Interviewer: The target is a DUF4377 domain-containing protein from Flavobacterium, with this sequence: MKIAPILMLFIFFSCSAQKTKKKDILTIPNAPEIVYEVGSDEKMFEGAIKIKFAKNSKEGFEAETKYLEYKYGIINVDWKPFGSDFYKIKGKQYNFIHIQVFDKEDKTKEDFKTIYFDITDWFGKQ

The starting design is a 91-residue minibinder: GLSEEEVEKIADFAADRLRTAHKLKREHPDSENGNPDLSLELEIKGNKVKRYPSAILDDDGRPKEITIKITVTDKNGKKTVYTLTYEEKSN

The two are predicted to dock like this:
């Protein structure tokens, strides 16, 4: 009962140390058919937000905006896009969206961020 | 116009875009950039802001020095030019 000890510890550590690459799965009420697989913020495009189940580029770009509204607030009030860099890397398509994010209390204060989307599934589809 | 702090934030972000572009070229030589123009114009608080990023690269394609020239045109058409230079450290 006690430490059979190495086997039980191994089992515990194996379960606790699971190396699964589970992504955070996000759905947004305003985009009910879209699934967002959210990677690590720290990894730039390698942790990009993958937008799944957009049927075409129009829906995909709308889904990008809905994610940004979910995270940053009202477009042109709480944040504003000002550019994109489109990259093809290792066979995947990315959109690096550059945004201004305005301070909630003082809209004359702003910061700049880049948000990375994996757009492979739908980019270029009509 | 824009404050010195606002101009520095604009330049810092442009420098980061330039660093990312060169990093991708080094680490992913097969990568393609569909929008290579890094000098896109912004509008901030009624000012038109143009950024002109450039870099001096080492033999490995890493920036050694980054220069961000920024032209700010206010609502009256008055232009102010800023130049920010970043000396890159090896880390």
């Amino acid at each position: 009962m006690k430490i059979a000890p190495i086997l039980m510890l191994f089992i515990f550590f194996s379960c606790s140390a699971q190396k699964t690459k589970k992504k955070d799965i996000l759905t947004i009420p305003n985009a009910p058919e879209i699934v967002y697989e959210v990677g690590s913020d720290e990894k730039m495009f390698e942790g990009a937000i993958k937008i799944k189940f957009a049927k075409n580029s129009k829906e995909g770009f709308e889904a990008e905006t809905k994610y940004l509204e979910y995270k940053y607030g009202i477009i042109n009030v709480d944040w504003k896009p000002f550019g994109s860099d489109f990259y093809k890397i290792k066979g995947k398509q990315y959109n690096f969206i550059h945004i201004q994010v305005f301070d909630k209390e003082d809209k004359t204060k702003e910061d700049f961020k880049t948000i990375y989307f994996d757009i492979t599934d739908w980019f270029g589809k009509q | 116009g824009l404050s010195e702090e606002e101009v520095e934030k604009i330049a810092d972000f442009a420098a980061d875009r330039l660093r990312t572009a060169h990093k991708l070229k080094r680490e992913h030589p097969d990568s393609e950039n569909g929008n290579p123009d890094l000098s896109l114009e912004l509008e901030i608080k009624g000012n038109k802001v143009k950024r002109y990023p450039s870099a001096i690269l080492d033999d490995d394609g890493r920036p050694k020095e980054i220069t961000i020239k920024i032209t700010v045109t206010d609502k009256n058409g008055k232009k102010t030019v800023y130049t920010l230079t970043y000396e890159e450290k090896s880390n």

Designer: Every structure and binding outcome we discuss is a computed prediction, not a measurement.

Interviewer: In the first step, does R17H+G34I in the binder help or hurt?

Designer: Neither, by prediction, so the starting design remains the baseline. In the first helix, R17 forms a salt bridge with target D85 and a hydrogen bond with target H98; histidine gives up the salt bridge but hydrogen-bonds to both. In the loop, I34 keeps glycine's backbone bond to target F86 and adds side-chain contact. The changes could each be neutral or could offset one another.

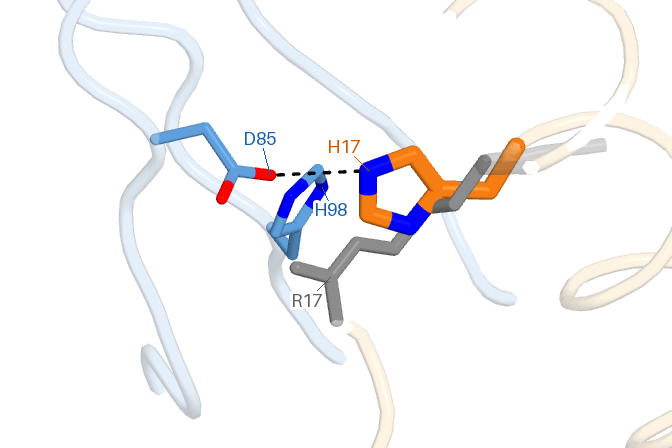
R17H beside target D85 and H98, with the old side chain gray, the new one orange and target residues blue. Only one of the repeated predictions is pictured each time, with dashes for its possible hydrogen bonds; the text follows the consensus of the predictions, so the two can differ.

Interviewer: Should L24Q be considered a gain-of-binding variant?

Designer: No, the predicted loss is large. L24, in the first helix, nestles among target F45, Y87, I89 and F96. With glutamine, no reliable bound arrangement emerges, probably because a polar amide is costly to bury in that hydrophobic pocket.

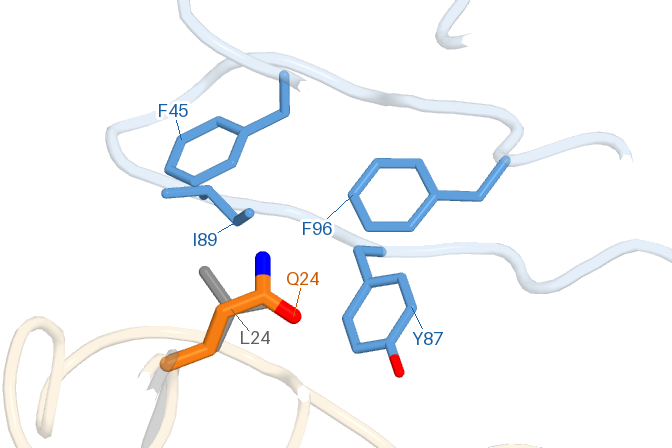
L24Q among target F45, Y87, I89 and F96.

Interviewer: What is your best estimate: does F13Y strengthen, weaken or preserve binding?

Designer: It weakens it, by this estimate. F13, also in the first helix, lies against target F82, H98, F112 and K113. Tyrosine keeps those neighbors and adds hydrogen bonds to target H98, T114 and the K113 backbone, but binder L24 loses touch with target I89. Accommodating the hydroxyl may shift the helix, so extra hydrogen bonds need not mean a better fit.

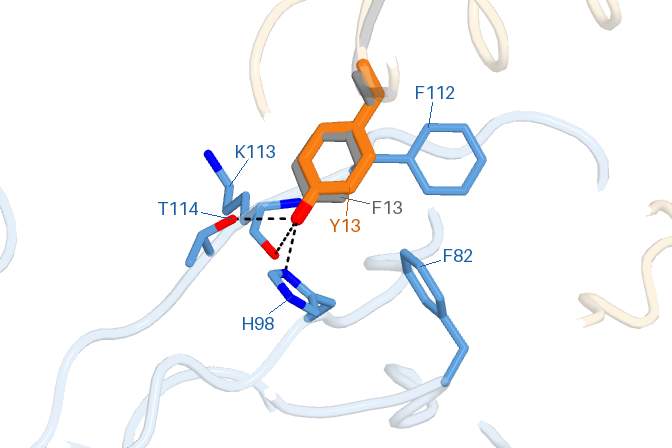
F13Y with target F82, H98, F112, K113 and T114.

Interviewer: Imagine a binder that differs from the baseline only by F13K+E32M. How would its affinity compare?

Designer: Its predicted affinity is much lower, and the complex is too uncertain to read contacts from. I suspect the charged lysine in F13's largely aromatic surroundings. However, loop residue E32, which pairs backbones with target K88, changes too, so this step cannot assign the blame.

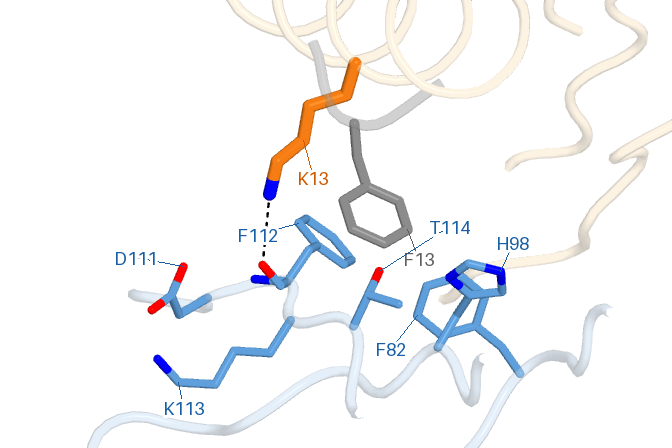
F13K with target F82, H98, D111, F112, K113 and T114.

Interviewer: Does H28E help or hurt?

Designer: It hurts predicted binding. H28, in the binder's loop, rests against target F45, I89 and K90. Glutamate gains a salt bridge with K90 and stays against I89, but loses F45. The ion pair apparently does not repay the loss of the ring's contact.

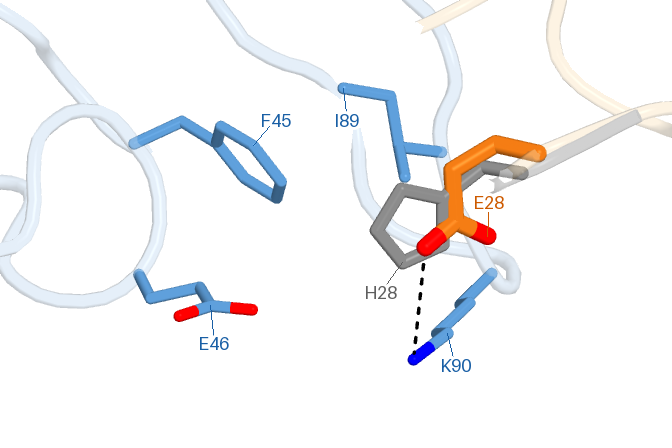
H28E near target F45, E46, I89 and K90.

Interviewer: Would F13Y+K23G count as a gain of binding?

Designer: No, it is predicted to lose binding. Y13 makes the same hydrogen bonds as before, but no longer sits snugly against target H98. Binder K23 only grazes target M44; glycine removes that contact and may loosen the helix. New contacts from binder D37 to target D85 and binder L40 to target F82 do not make up the difference.

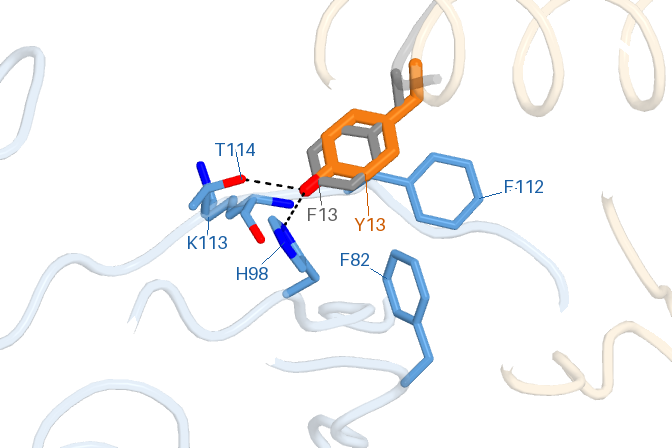
F13Y surrounded by target F82, H98, F112, K113 and T114.

Interviewer: Would you expect N35K to strengthen, weaken or preserve binding?

Designer: It preserves it, by this estimate, and is not carried forward. This loop position is peripheral: asparagine brushes target F86, and lysine brushes target D85. Nearby, binder G34 switches its backbone bond from target F86 to Y87, binder D37 gains one to target D85, and binder N33 loses its packing against target Y87. The rearrangements seem to balance.

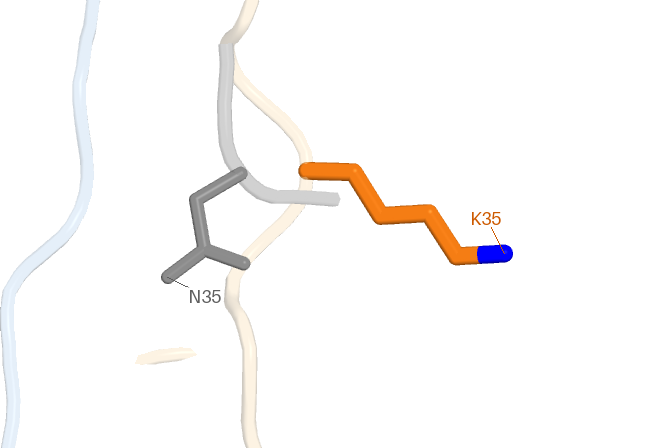
N35K, with the old binder laid onto the new pose and no target residue close enough to draw.

Interviewer: Suppose the only difference is F13W. How does affinity compare?

Designer: It is lower than the baseline's in the prediction. Tryptophan still meets target F82, H98 and F112, but loses K113. Binder D37 gains a backbone bond to target D85, while binder L24 parts from target I89, as it does with F13Y alone. The larger ring may keep the helix from seating fully.

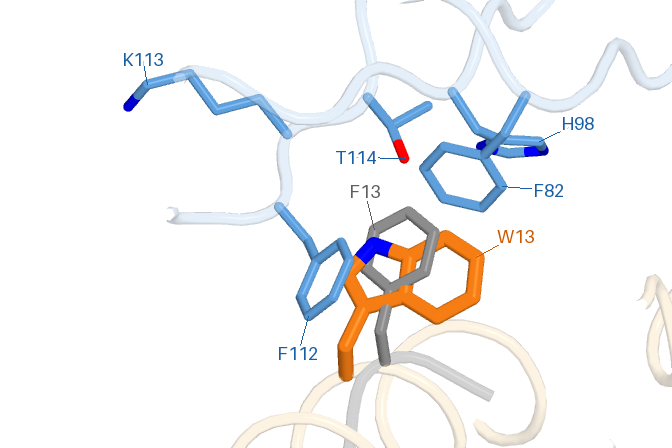
F13W with target F82, H98, F112, K113 and T114.

Interviewer: Does G34S help or hurt?

Designer: It helps greatly in the prediction and becomes the new baseline. Serine makes the same backbone-to-backbone hydrogen bond with target F86 as glycine, so the contacts do not explain the gain. One possibility is that a small polar residue steadies the loop in its bound shape, where glycine leaves it flexible.

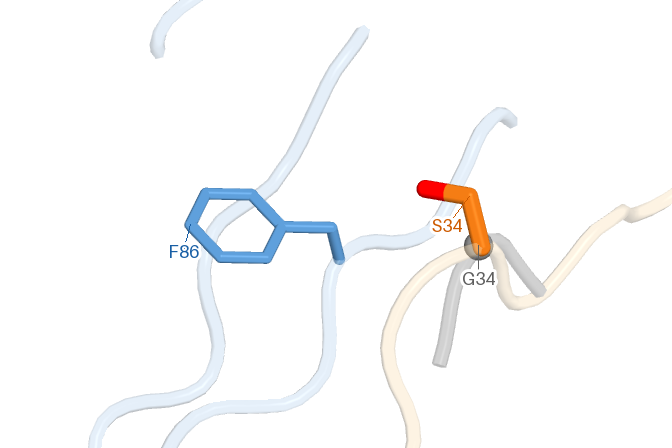
G34S beside target F86.

Interviewer: With S34 in place, is K9Y+L24N a gain-of-binding variant?

Designer: No, predicted binding falls sharply, and the binder finds no dependable placement. K9, in the first helix, hydrogen-bonds to the backbone of target E110, forms a salt bridge with target D111 and leans on target F112. Tyrosine removes that charge, while N24 brings another amide to the hydrophobic pocket. Either could be damaging.

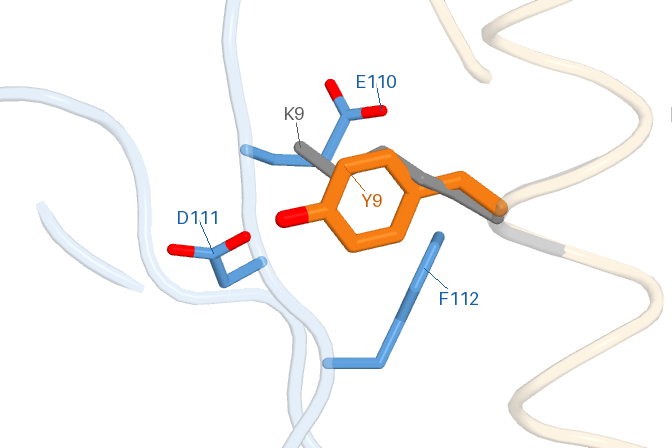
K9Y near target E110, D111 and F112, with the variant laid onto the earlier design's pose.

Interviewer: What is your estimate for F13M+R17M: stronger, weaker or preserved?

Designer: Far weaker, by this estimate, with no trustworthy bound structure. The pair removes both the binder's aromatic ring beside target F82 and F112 and its salt bridge to target D85. F13 and R17 lie a helical turn apart and both touch target H98, so replacing them together plausibly undermines one shared patch.

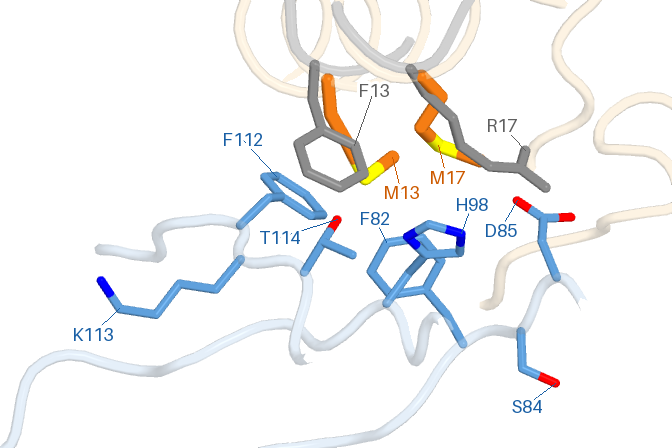
F13M+R17M with target F82, S84, D85, H98, F112, K113 and T114.

Interviewer: Imagine the baseline with just K9H+E43S. How would its affinity compare?

Designer: The computed affinity is much lower. H9 still touches target F112, but loses the bond to target E110 and the salt bridge with target D111. Position 43, on the binder's first strand, only skims target K80 and Q100 before and after. That points toward the loss of lysine's reach and charge, though neither change is tested alone.

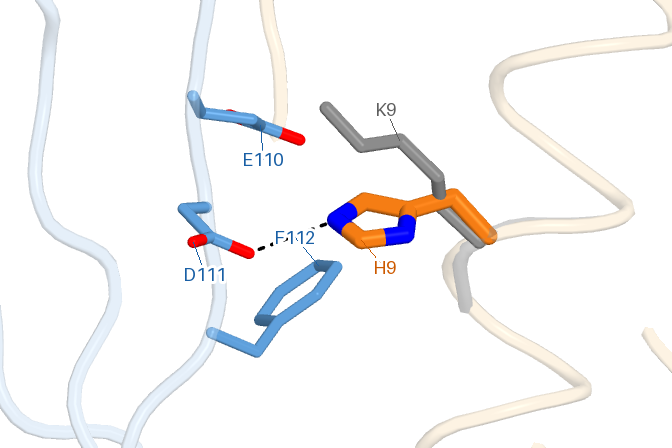
K9H near target E110, D111 and F112, with the old binder laid onto the new pose.

Interviewer: Does L24I help or hurt?

Designer: It helps predicted binding, and I24 joins S34 in the baseline. Isoleucine meets the same target residues as leucine: F45, Y87, I89 and F96. Binder N35 also gains a hydrogen bond to target D85. Isoleucine keeps the size and hydrophobic character but branches closer to the backbone, which may suit the pocket's shape better.

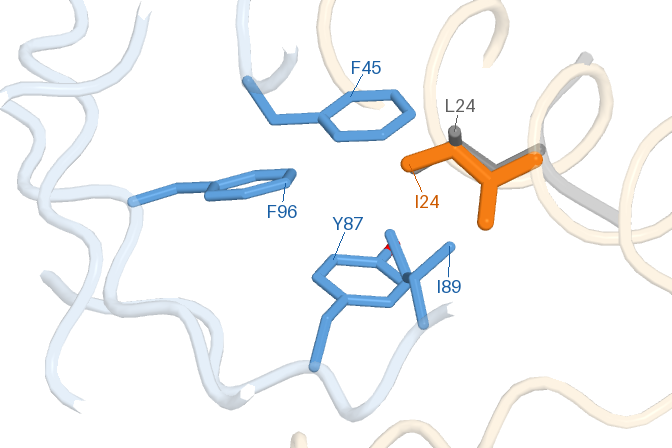
L24I among target F45, Y87, I89 and F96.

Interviewer: Should S31I+E32N be considered a gain of binding?

Designer: No, it brings a large predicted loss. In the loop, S31 has only glancing contact with target K88 and I89, whereas I31 presses against target Y87 and I89. N32 loses E32's backbone bond and packing with target K88, and binder I24 loses target I89. Binder R17 also trades its bonds to target D85 and H98 for bonds to target T114 and Y116. The altered loop seems to disturb the seating of the helix.

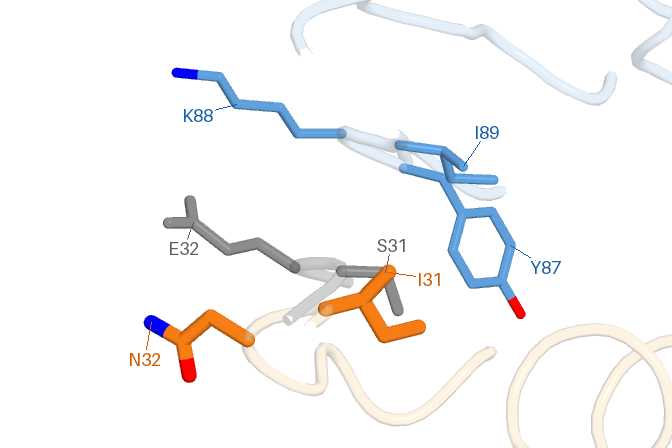
S31I+E32N beside target Y87, K88 and I89.

Interviewer: Do you expect F13M+S34A to strengthen, weaken or preserve binding?

Designer: The prediction is that it weakens it. M13 keeps target F82, H98 and F112 but loses K113, and A34 retains the backbone bond to target F86. Among other shifts, binder K9 loses its salt bridge with target D111, and binder E6 approaches the similarly charged target E110. The missing ring, the missing hydroxyl or both could be responsible.

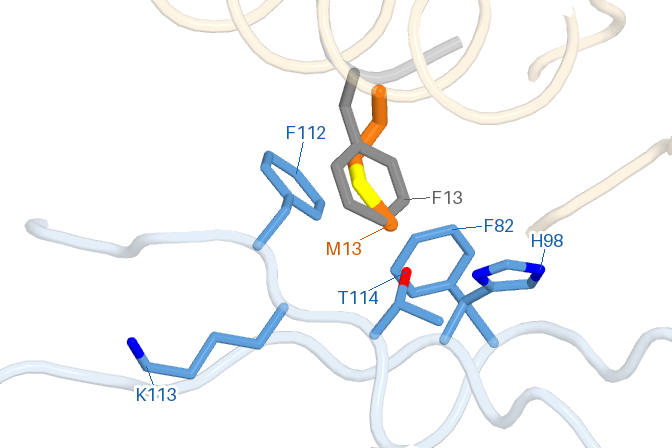
F13M with target F82, H98, F112, K113 and T114.

Interviewer: Picture a version differing only by F13L+I24F. Where would its affinity stand?

Designer: Far below the baseline's, as modelled, with no convincing complex. L13 offers less surface than phenylalanine to the patch around target F82 and F112, while F24 may overfill the pocket at target F45 and Y87. Staying hydrophobic at both positions is evidently not enough.

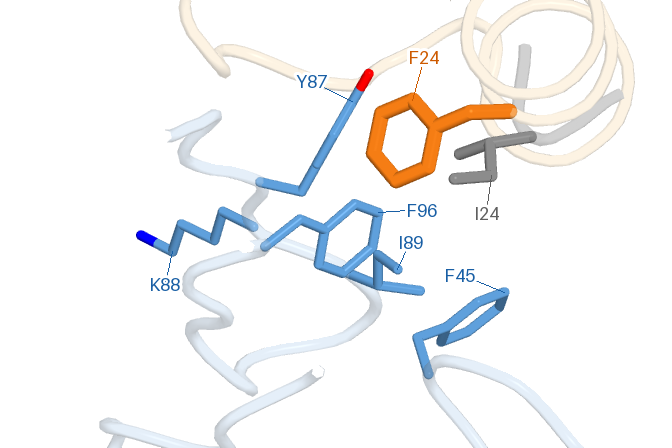
I24F with target F45, Y87, K88, I89 and F96.

Interviewer: Does S34N+R51M help or hurt?

Designer: It helps in the prediction, and both changes enter the baseline. N34 keeps the backbone pairing with target F86, adds another hydrogen bond to that backbone and lies against the residue. Position 51, on the second strand, hardly reaches target F82 either way. Elsewhere, binder E43 gains a backbone bond to target Q100 and binder I44 meets target F112, though binder F13 loses target K113 and binder N35 loses target D85. Asparagine offers the more visible explanation, but its effect is not isolated.

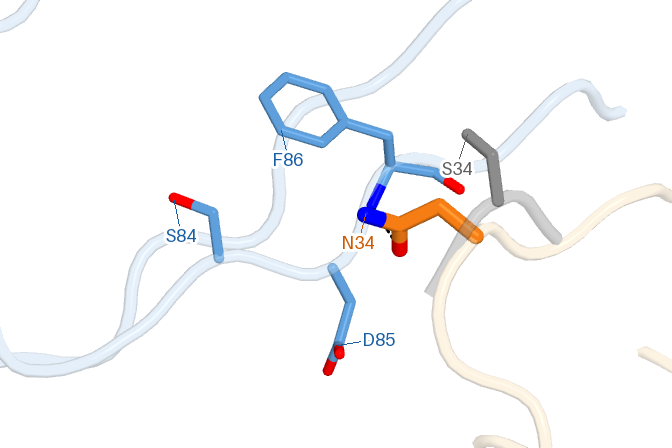
S34N beside target S84, D85 and F86.

Interviewer: Is E43D a gain-of-binding variant?

Designer: No, it is predicted to be neutral, so E43 stays. In this baseline, E43 forms a salt bridge with target K80. The shorter aspartate loses it but keeps the backbone bond to target Q100, suggesting that this ion pair contributes little.

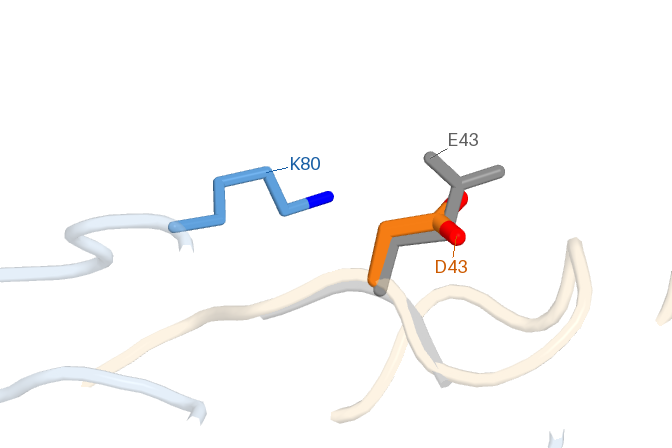
E43D near target K80.

Interviewer: And your best estimate for E32M: does it strengthen, weaken or preserve binding?

Designer: It preserves it, by this estimate, and the baseline keeps E32. Methionine retains both the backbone pairing and the side-chain contact with target K88, although binder K45 slips away from target T108. The charge at binder position 32 appears dispensable here, which adds to the suspicion that F13K drives the loss in F13K+E32M.

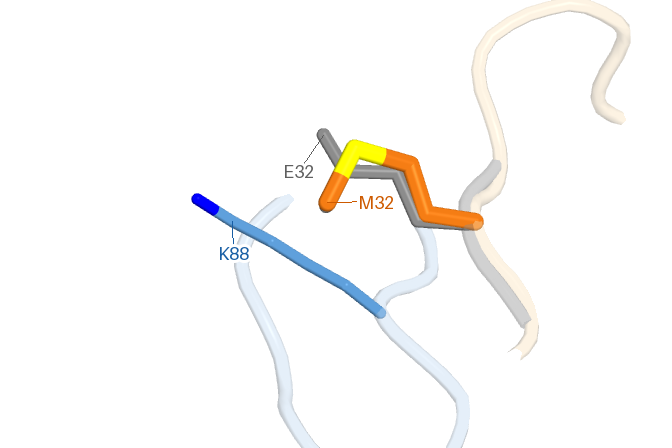
E32M beside target K88.

Interviewer: Which design ranks best overall?

Designer: The one carrying L24I+G34N+R51M relative to the start. It is predicted to bind far better than the starting design, with a confidently modelled interface. Its sequence is: GLSEEEVEKIADFAADRLRTAHKIKREHPDSENNNPDLSLELEIKGNKVKMYPSAILDDDGRPKEITIKITVTDKNGKKTVYTLTYEEKSN

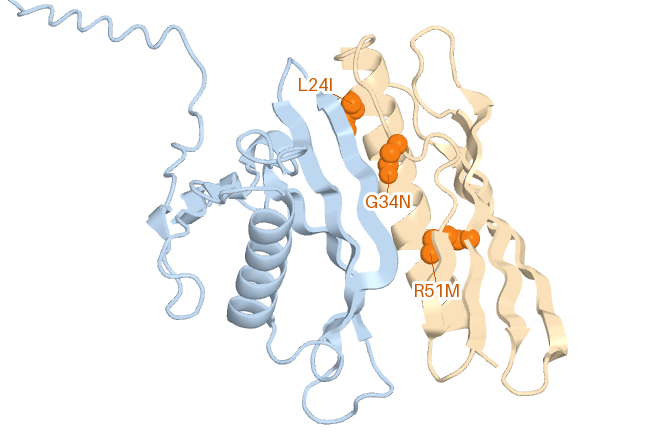
The whole final complex, with the target pale blue, the binder pale orange and side chains that differ from the start as orange spheres.

Interviewer: What does this target want from a binder?

Designer: The predictions favor a helix with two closely fitted hydrophobic anchors. At binder position 13, phenylalanine suits target F82, H98 and F112 better than tyrosine or tryptophan does. At position 24, isoleucine is preferred to leucine against target F45, Y87, I89 and F96. Long, positively charged side chains accompany the anchors, with K9 reaching target E110 and D111 and R17 reaching target D85 and H98, although histidine at 17 is tolerated in one pairing.

In the binder's loop, they favor backbone pairing from position 32 to target K88 and from position 34 to target F86. Glutamate or methionine serves at 32, a small polar side chain such as serine or asparagine fares best at 34, and histidine outranks glutamate at 28. The binder's first strand adds hydrophobic contact around target F82 and F112 through L40, L42 and I44, though no step varies those positions.

The predictions argue against polar or oversized side chains at the anchors, against loop changes that break the pairing with target K88, and against giving up a close fit for an extra hydrogen bond or salt bridge.